# Interface replacements in an antibody Fv designed against a bacterial RidA family protein

A glutamate on one helix, approached by both antibody chains, was the most distinctive residue of the site on this bacterial RidA family protein. Around it lay several lysines and arginines and a small nonpolar patch. Every structure and binding outcome described here was computed, not measured.

Target sequence: MKEIIDTNQAAKPGGHFSQGIKINNRVYVAGQPPVDPKTGKIPETIEEQTRIALINIKHVLEAAGAKLEDVVKINTYLTNVDDFKRYDKVYQEFFTDNLPVRTTIGCSLKGIPLEIDAIAEL

Starting Fv: VH: EVTLKESGPALVKPTQTLTLTCTFSGFSLANLLARPGWIRQPPGKALEWLANILPIDNKVYNPSLKNRLTISKDTSKNQVVLTMTNMDPVDTATYYCARLGDKGFDVWGQGTMVTVSS VL: DIQMTQSPSSLSASVGDRVTITCLASEDIYKYLAWYQQKPGKAPKLLIYAASSLQSGVPSRFSGSGSGTDYTLTISSLQPEDFATYYCQQDINLTLTFGGGTKVEIK

The two are predicted to dock like this:
């Protein structure tokens, strides 16, 4: 059974898509920008941007009854691929055991420096 | 202004467990991004990092001491707690609470001296 | 586990001297290096972050440089308040390590 996930504790969709979808025991989290949902602001450093994006993912997962430790796949999109080392240092703060698979690419993003999506299995 | 204050016993007997508490003022530990930690310094010796809380309450420990250390936070009291088991006289040191920012340890407590002695 | 080797362990200098302290990492730390000053009986104070960036409120006579494994703290003209012990610290990985310290004493 398909459930639409929507929480005010993460970035709202900026377009015509769902913030998250749960089907059976799988949760799909839409790409999260580094936008603080309380203030609408994006921090200046890639380190804080990464933390905010991952916290947003955590909140979407929690609204679906999942946790970060349930994540099996992460995709990360950086506007500057030279930020990889700084992003990865922060990423390690969030994923310490049972590491998800990961792809990280450099690409253009409209108006945001970073975006992260996730797939979780309960 | 963020301030940190360590508290705990000044004297511990060998084999006992040390419990230290650090109280934060001007910054909430309910913030999931907080990275409070502990550093110690034996008299006349170098700084030694012990442990940090990481975002979302993940934890990291000094590998040489990790079987003796536990770090936790109590958001209702705005405190971070360090427990160190099986204390020995070589563990005599000043213990500092500190906050790890992106720039490094940017806020420190004044430190608390712990002596391990019979 | 990354070891930080700091040298010299101590030095004597006069007011006005240029002082250089080095820190060697056991592997590349990509400029994830901080410098701290500690005066006797006080907590350490952050001076330099990201190898070369000055923390707010730190005098411009302090500077940091280096890359890879080799890092340097320089005090361009030593002042009386600069007699202290200096520590480097890496944070490239989550397990943090400090150097052994360099005590700067008055000659």
């Amino acid at each position: 059974m398909k459930e639409i996930i929507d929480t005010n504790q993460a970035a709202k969709p900026g377009g015509h898509f769902s913030q998250g979808i749960k089907i059976n025991n799988r949760v799909y989290v839409a790409g999260q920008p580094p936008v603080d949902p309380k203030t609408g602001k994006i921090p200046e450093t890639i380190e804080e941007q990464t933390r905010i994006a991952l916290i947003n993912i955590k909140h979407v997962l929690e609204a679906a009854g999942a946790k970060l430790e349930d994540v099996v796949k992460i995709n990360t999109y950086l506007t500057n691929v030279d930020d990889f080392k700084r992003y990865d240092k922060v990423y390690q703060e969030f994923f310490t055991d049972n590491l998800p698979v990961r792809t990280t690419i450099g690409c253009s993003l409209k108006g945001i420096p970073l975006e992260i999506d996730a797939i979780a299995e309960l | 202004e963020v301030t940190l204050k360590e508290s705990g016993p000044a004297l511990v007997k060998p084999t006992q467990t040390l419990t230290l508490t650090c109280t934060f003022s001007g910054f909430s530990l309910a913030n999931l991004l907080a990275r409070p930690g502990w550093i110690r310094q034996p008299p006349g010796k170098a700084l030694e990092w012990l442990a940090n809380i990481l975002p979302i309450d993940n934890k990291v420990y000094n590998p040489s001491l990790k079987n003796r250390l536990t770090i936790s936070k109590d958001t209702s009291k705005n405190q971070v707690v360090l427990t160190m088991t099986n204390m020995d006289p070589v563990d005599t040191a000043t213990y500092y609470c500190a906050r790890l920012g992106d720039k490094g340890f940017d806020v420190w407590g004044q430190g608390t001296m712990v002596t391990v002695s019979s | 586990d990354i070891q930080m080797t700091q040298s010299p362990s101590s030095l004597s200098a006069s007011v006005g001297d240029r002082v250089t302290i080095t820190c060697l990492a056991s592997e590349d730390i990509y400029k994830y290096l901080a410098w701290y000053q500690q005066k006797p009986g006080k907590a350490p104070k952050l001076l330099i972050y990201a190898a070369s960036s000055l923390q707010s409120g730190v005098p411009s006579r302090f500077s940091g440089s280096g890359s890879g494994t080799d890092y340097t703290l320089t005090i361009s003209s030593l002042q009386p308040e600069d007699f202290a012990t200096y520590y480097c610290q890496q944070d490239i990985n989550l397990t943090l390590t400090f150097g052994g310290g360099t005590k700067v004493e008055i000659k």

Binder residues carry the prefix H: (heavy chain) or L: (light chain), and unprefixed residues belong to the target. Numbering runs sequentially along each chain and follows no antibody scheme.

In the starting model, Glu93 formed a salt bridge with H:Arg35 and was flanked by H:Leu54, H:Pro55 and L:Leu94. The heavy chain also covered Ile55 and Phe94, while the light chain faced Lys85, Arg86 and Lys89. Each variant was made from, and compared with, the best design up to that point, termed the baseline.

## The Lys58 helix and the surroundings of Glu93

H:L32E placed glutamate at a CDR-H1 position where leucine had rested against Ile55. Predicted affinity for the target improved after this replacement, and the variant became the baseline. H:Glu32 still lay against Ile55 and added a salt bridge to Lys58 and a hydrogen bond to His59, although H:Asp102 lost contact with Glu47. The glutamate's methylene groups probably preserved the packing while its carboxylate engaged neighbours that leucine could not.

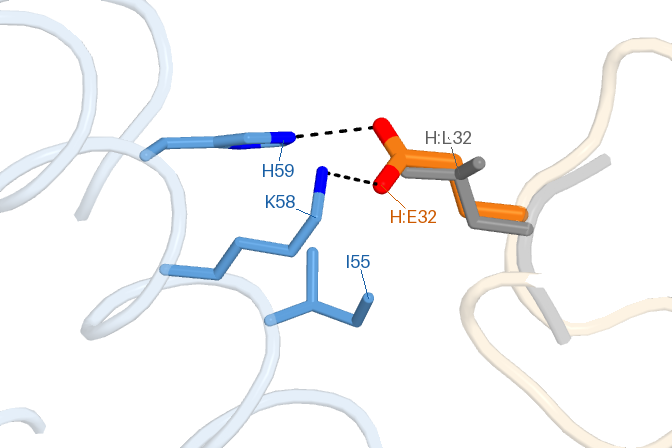
H:L32E beside Ile55, Lys58 and His59, with the old side chain in gray, the new one in orange and target residues in blue. Here and below, any dashes link polar atoms that lie close in one sampled model; a bond that most other predictions lack is treated as absent in the text.

In CDR-H2, H:N58Y replaced an asparagine that was hydrogen-bonded to the backbone of Glu93. With it applied, modelled binding was greatly reduced, and asparagine was kept. The tyrosine could not be placed reliably, so its contacts were uncertain. Loss of the backbone bond, together with the bulk of the ring, was a plausible cause.

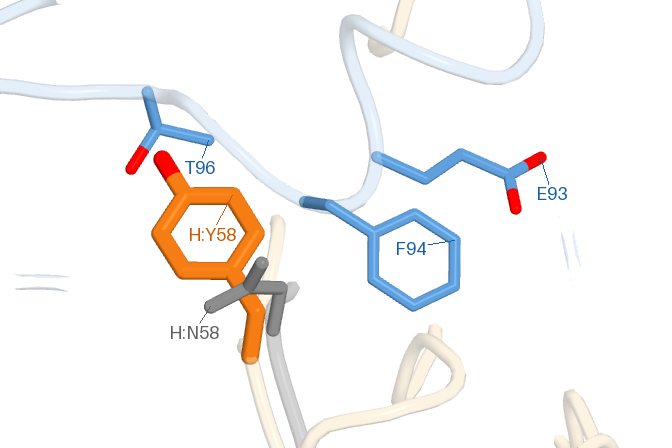
H:N58Y shown with Glu93, Phe94 and Thr96.

L:L94F exchanged a CDR-L3 leucine, in contact with Gln92 and Glu93, for phenylalanine. In the prediction, this variant looked like a worse binder than the baseline. The ring met Glu93 but no longer Gln92, suggesting that a flat, rigid group followed this stretch of helix less well than leucine.

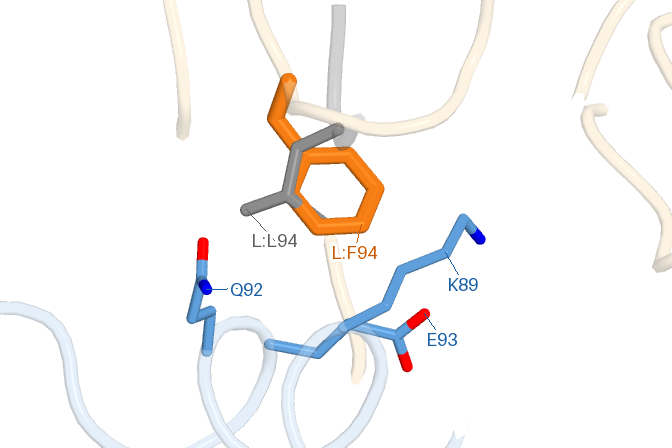
L:L94F shown with Lys89, Gln92 and Glu93.

## Charged side chains along the target helices

L:Y32H altered a CDR-L1 tyrosine that lay along Arg86 and Lys89. The computed result was poorer binding. Histidine only grazed those residues, perhaps because its smaller, more polar ring offered too little nonpolar surface to the aliphatic parts of their side chains.

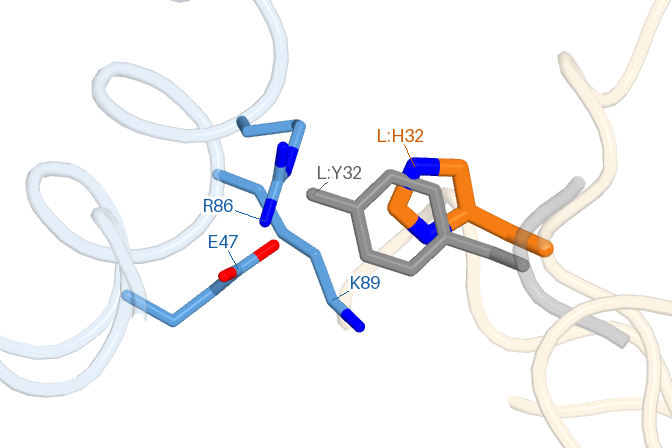
L:Y32H near Glu47, Arg86 and Lys89.

H:E32K reversed the charge of the glutamate that touched Ile55, paired with Lys58 and hydrogen-bonded to His59. Affinity was predicted to fall, and glutamate stayed. Lysine made none of these interactions and brought a positive charge near Lys58. Together with H:L32E, this implied that the position benefited from a negative charge, and that a long polar side chain was not enough.

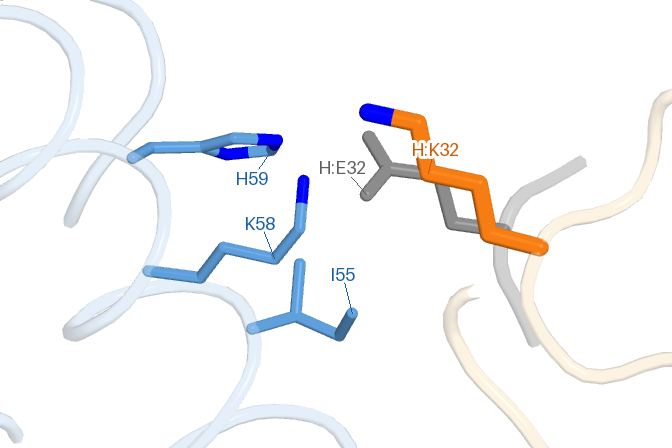
H:E32K near Ile55, Lys58 and His59.

H:L54H introduced histidine where a CDR-H2 leucine sat against Glu93. With this replacement, binding was expected to weaken. Histidine also touched Glu93, but elsewhere H:Leu33 lost Ile55 and L:Tyr32 gained a hydrogen bond to the Arg86 backbone. The local contacts did not explain the result, though the distant changes hinted at a shift in how the Fv sat.

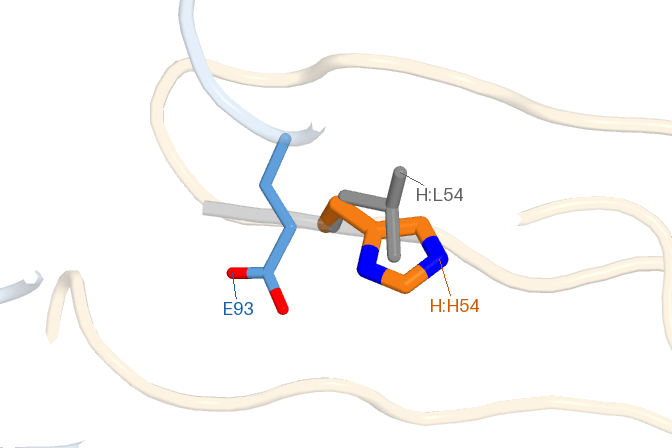
H:L54H next to Glu93.

L:I92A shortened a CDR-L3 isoleucine that leaned on Lys85. The modelled variant looked like a better binder than the baseline and was carried forward. Alanine left Lys85 and only brushed Lys89, while H:Glu32 came near the similarly charged Glu62. No new contact accounted for the gain; removing bulk may have let the loop settle more comfortably.

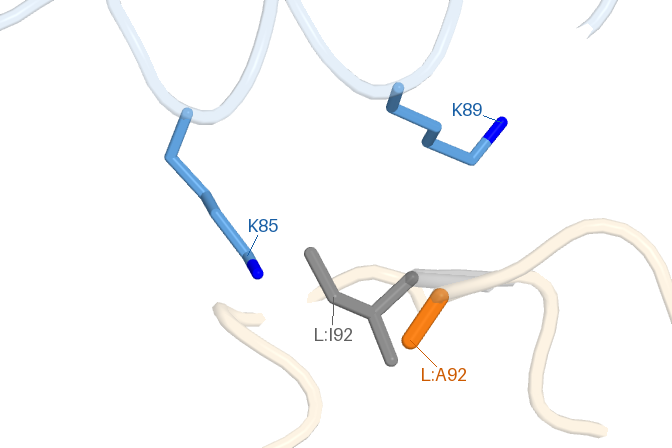
L:I92A next to Lys85 and Lys89.

## The nonpolar patch and the adjacent backbone

H:I56V trimmed the CDR-H2 isoleucine that contacted Lys58 and Phe94. On balance, predicted binding was about the same, and isoleucine was retained. Valine reached both residues as well as Leu68, so a smaller β-branched side chain apparently served this patch adequately.

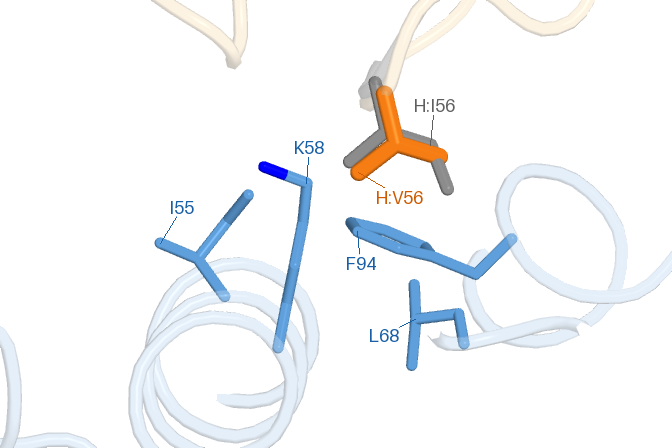
H:I56V among Ile55, Lys58, Leu68 and Phe94.

In CDR-H1, H:L33F enlarged a leucine lying over Arg51 and Ile55. Computed affinity after the replacement was lower. Phenylalanine kept both contacts and added Ile52, and H:Glu32 was no longer close to Glu62. Neither change was obviously harmful, but the ring may have been too bulky to sit well against this helix.

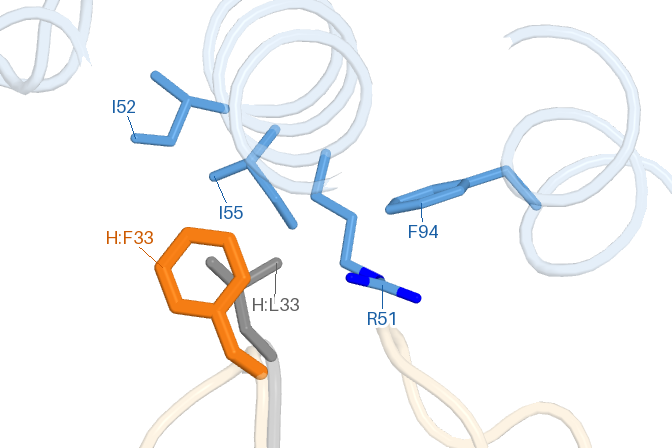
H:L33F among Arg51, Ile52, Ile55 and Phe94.

H:N58Y was then made on the baseline containing L:Ala92, where the asparagine hydrogen-bonded to the backbone of Glu93 and Phe94. With tyrosine in place, predicted binding was sharply reduced. The ring rested on Thr96 without making the backbone bonds, L:Leu94 lost Gln92, and H:Asp102 gained contact with Glu48. Packing on Thr96 seemed a poor substitute for an amide bonded to the target's main chain.

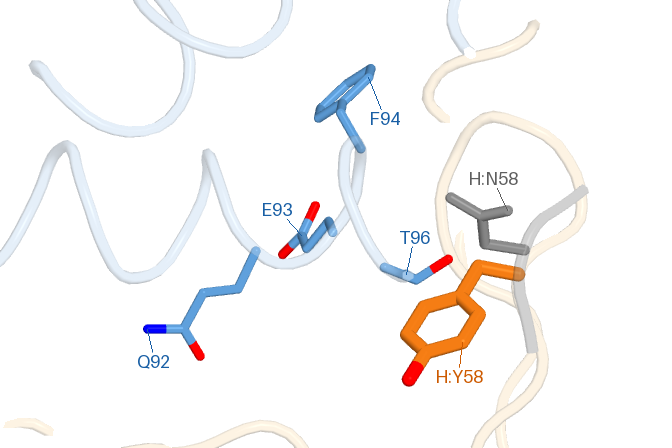
H:N58Y with Gln92, Glu93, Phe94 and Thr96.

## The light-chain loops and CDR-H2

L:Y32H was also examined on this baseline, in which the tyrosine contacted Arg86 and Lys89 and hydrogen-bonded to Glu47. The overall prediction was poorer binding. Histidine retained only a marginal contact with Lys89, and H:Glu32 moved away from Glu62. Weakened packing against Arg86 and Lys89 was common to both backgrounds and was the likeliest cause.

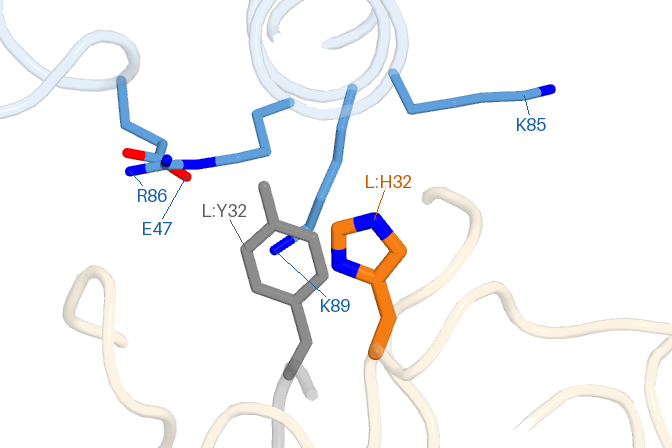
L:Y32H with Glu47, Lys85, Arg86 and Lys89.

L:N93L changed a CDR-L3 asparagine that scarcely reached Lys89. As modelled, the variant looked like neither a better nor a worse binder than the baseline, and it was not adopted. Leucine made no persistent contact with the target, suggesting that this side chain contributed little to the interface.

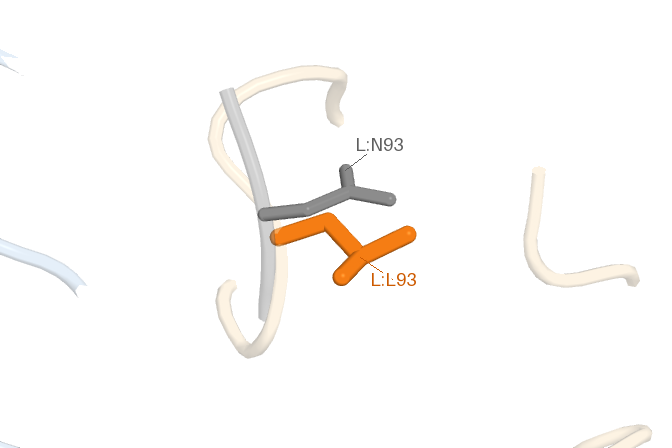
L:N93L, with no target residue close enough to be drawn.

H:L54P put proline in place of the CDR-H2 leucine, which in this baseline touched Glu93 only lightly. The computed outcome was much poorer binding. Proline had no stable target contact, H:Asn58 lost its bond to the Phe94 backbone and L:Leu94 lost Gln92, although L:Tyr32 gained packing against Glu47. Because proline restricts the backbone and lacks an amide hydrogen, a distorted loop probably mattered more than the light contact that was removed.

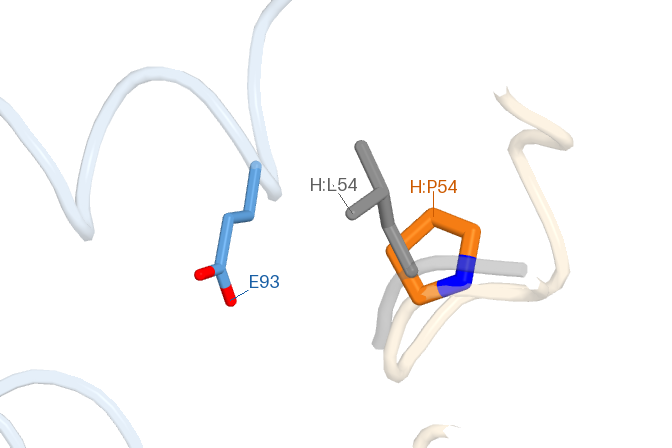
H:L54P beside Glu93.

H:I56L exchanged the isoleucine against Lys58 and Phe94 for its isomer. Affinity for the target was predicted to decrease. Leucine touched Lys58, Leu68 and Phe94, just as valine had, so contacts alone did not separate the outcomes. The position may have preferred the β-branching shared by isoleucine and valine.

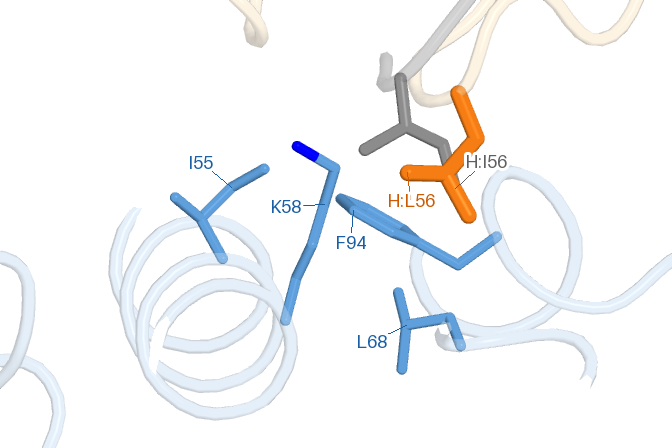
H:I56L beside Ile55, Lys58, Leu68 and Phe94.

L:Y32M substituted methionine for the tyrosine that hydrogen-bonded to Glu47 and lay along Arg86 and Lys89. With it applied, modelled binding was enhanced, and the variant became the baseline. Methionine kept only the Arg86 contact, while H:Arg35 gained packing against Arg51 and H:Asp102 against Glu48. Unlike histidine, a flexible nonpolar chain may have fitted Arg86 while allowing the heavy chain to seat more closely. The ring and its bond to Glu47 appeared dispensable.

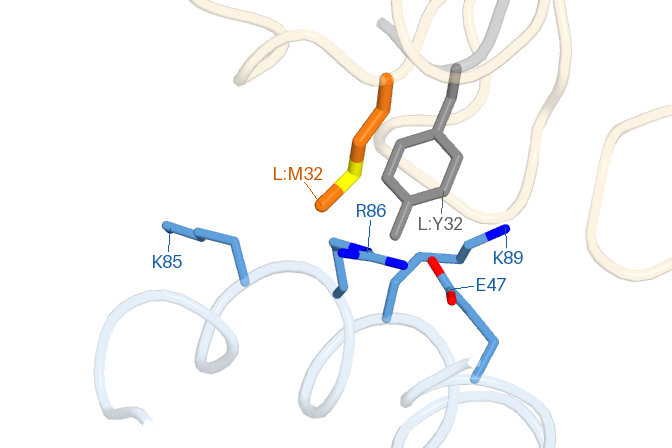
L:Y32M shown with Glu47, Lys85, Arg86 and Lys89.

## Polar partners of Glu93

H:R35Y replaced the CDR-H1 arginine that formed a salt bridge with Glu93, touched Arg51 and sat near the positive charges of Arg51 and Lys89. The net prediction was poorer binding. Tyrosine packed against and hydrogen-bonded to both Arg51 and Glu93, and H:Ile56 reached Leu68. However, the Glu93 salt bridge disappeared, as did that between L:Asp91 and Lys89. These ion pairs were probably worth more than the new contacts and the relief of repulsion.

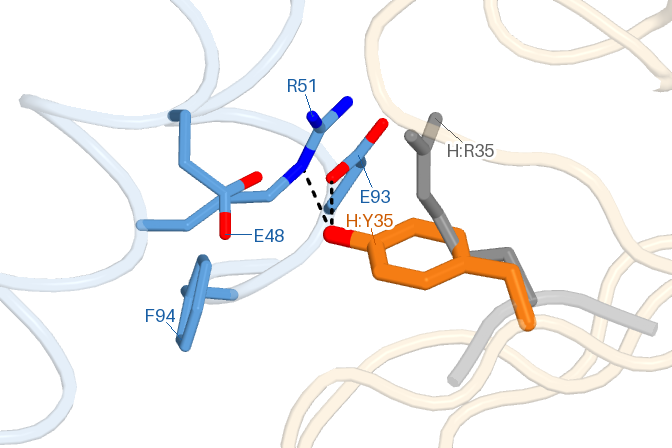
H:R35Y shown with Glu48, Arg51, Glu93 and Phe94.

H:N58G removed the side chain of the asparagine bonded to the Glu93 backbone. In the computation, this variant looked like a worse binder than the baseline. Glycine made no lasting contact with the target. Since both a smaller and a larger residue fared worse, the hydrogen bond itself seemed to matter, although glycine may also have loosened the loop.

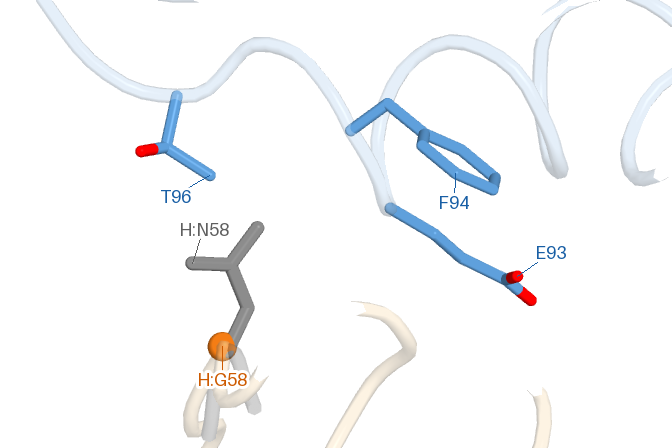
H:N58G near Glu93, Phe94 and Thr96.

## The whole interface

The best design overall was H:L32E + L:I92A + L:Y32M. It was predicted to bind far better than the starting Fv, and its interface was modelled with confidence.

Final Fv: VH: EVTLKESGPALVKPTQTLTLTCTFSGFSLANELARPGWIRQPPGKALEWLANILPIDNKVYNPSLKNRLTISKDTSKNQVVLTMTNMDPVDTATYYCARLGDKGFDVWGQGTMVTVSS VL: DIQMTQSPSSLSASVGDRVTITCLASEDIYKMLAWYQQKPGKAPKLLIYAASSLQSGVPSRFSGSGSGTDYTLTISSLQPEDFATYYCQQDANLTLTFGGGTKVEIK

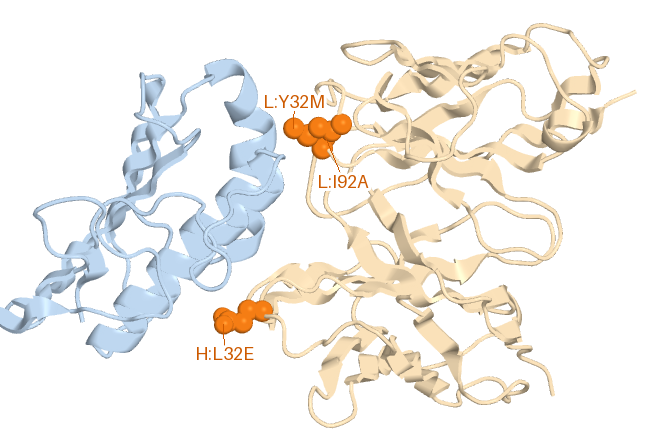
The whole final complex, with the target in pale blue, the binder in pale orange and side chains that differ from the start as orange spheres.

## What the target favored in a binder

The predictions favored an interface built around Glu93, with H:Arg35 pairing with its carboxylate, H:Asn58 bonding to its backbone, and H:Leu54, H:Pro55 and L:Leu94 packed around it. On the neighbouring helix, they favored glutamate at H:32, facing Lys58 and His59. The nonpolar patch suited aliphatic side chains of moderate size: leucine at H:33 over Ile55, and isoleucine or valine at H:56 against Phe94.

In the light chain, the predictions favored flexible, nonpolar methionine at L:32 against Arg86 and a small residue at L:92, while L:93 tolerated leucine. The final model also included contacts of L:Asp91 with Lys89, L:Tyr30 with Lys85, and H:Asp102 with Thr45 and Glu48, but these binder positions, like H:55, were never varied.

The replacements most strongly disfavored were tyrosine at H:58 and proline at H:54. The predictions also argued against aromatic rings at H:33, H:35 and L:94, histidine at H:54 or L:32, lysine at H:32, leucine at H:56 and glycine at H:58. In general, they favored complementary charge, preserved backbone hydrogen bonding and well-fitting side chains over additional contacts for their own sake.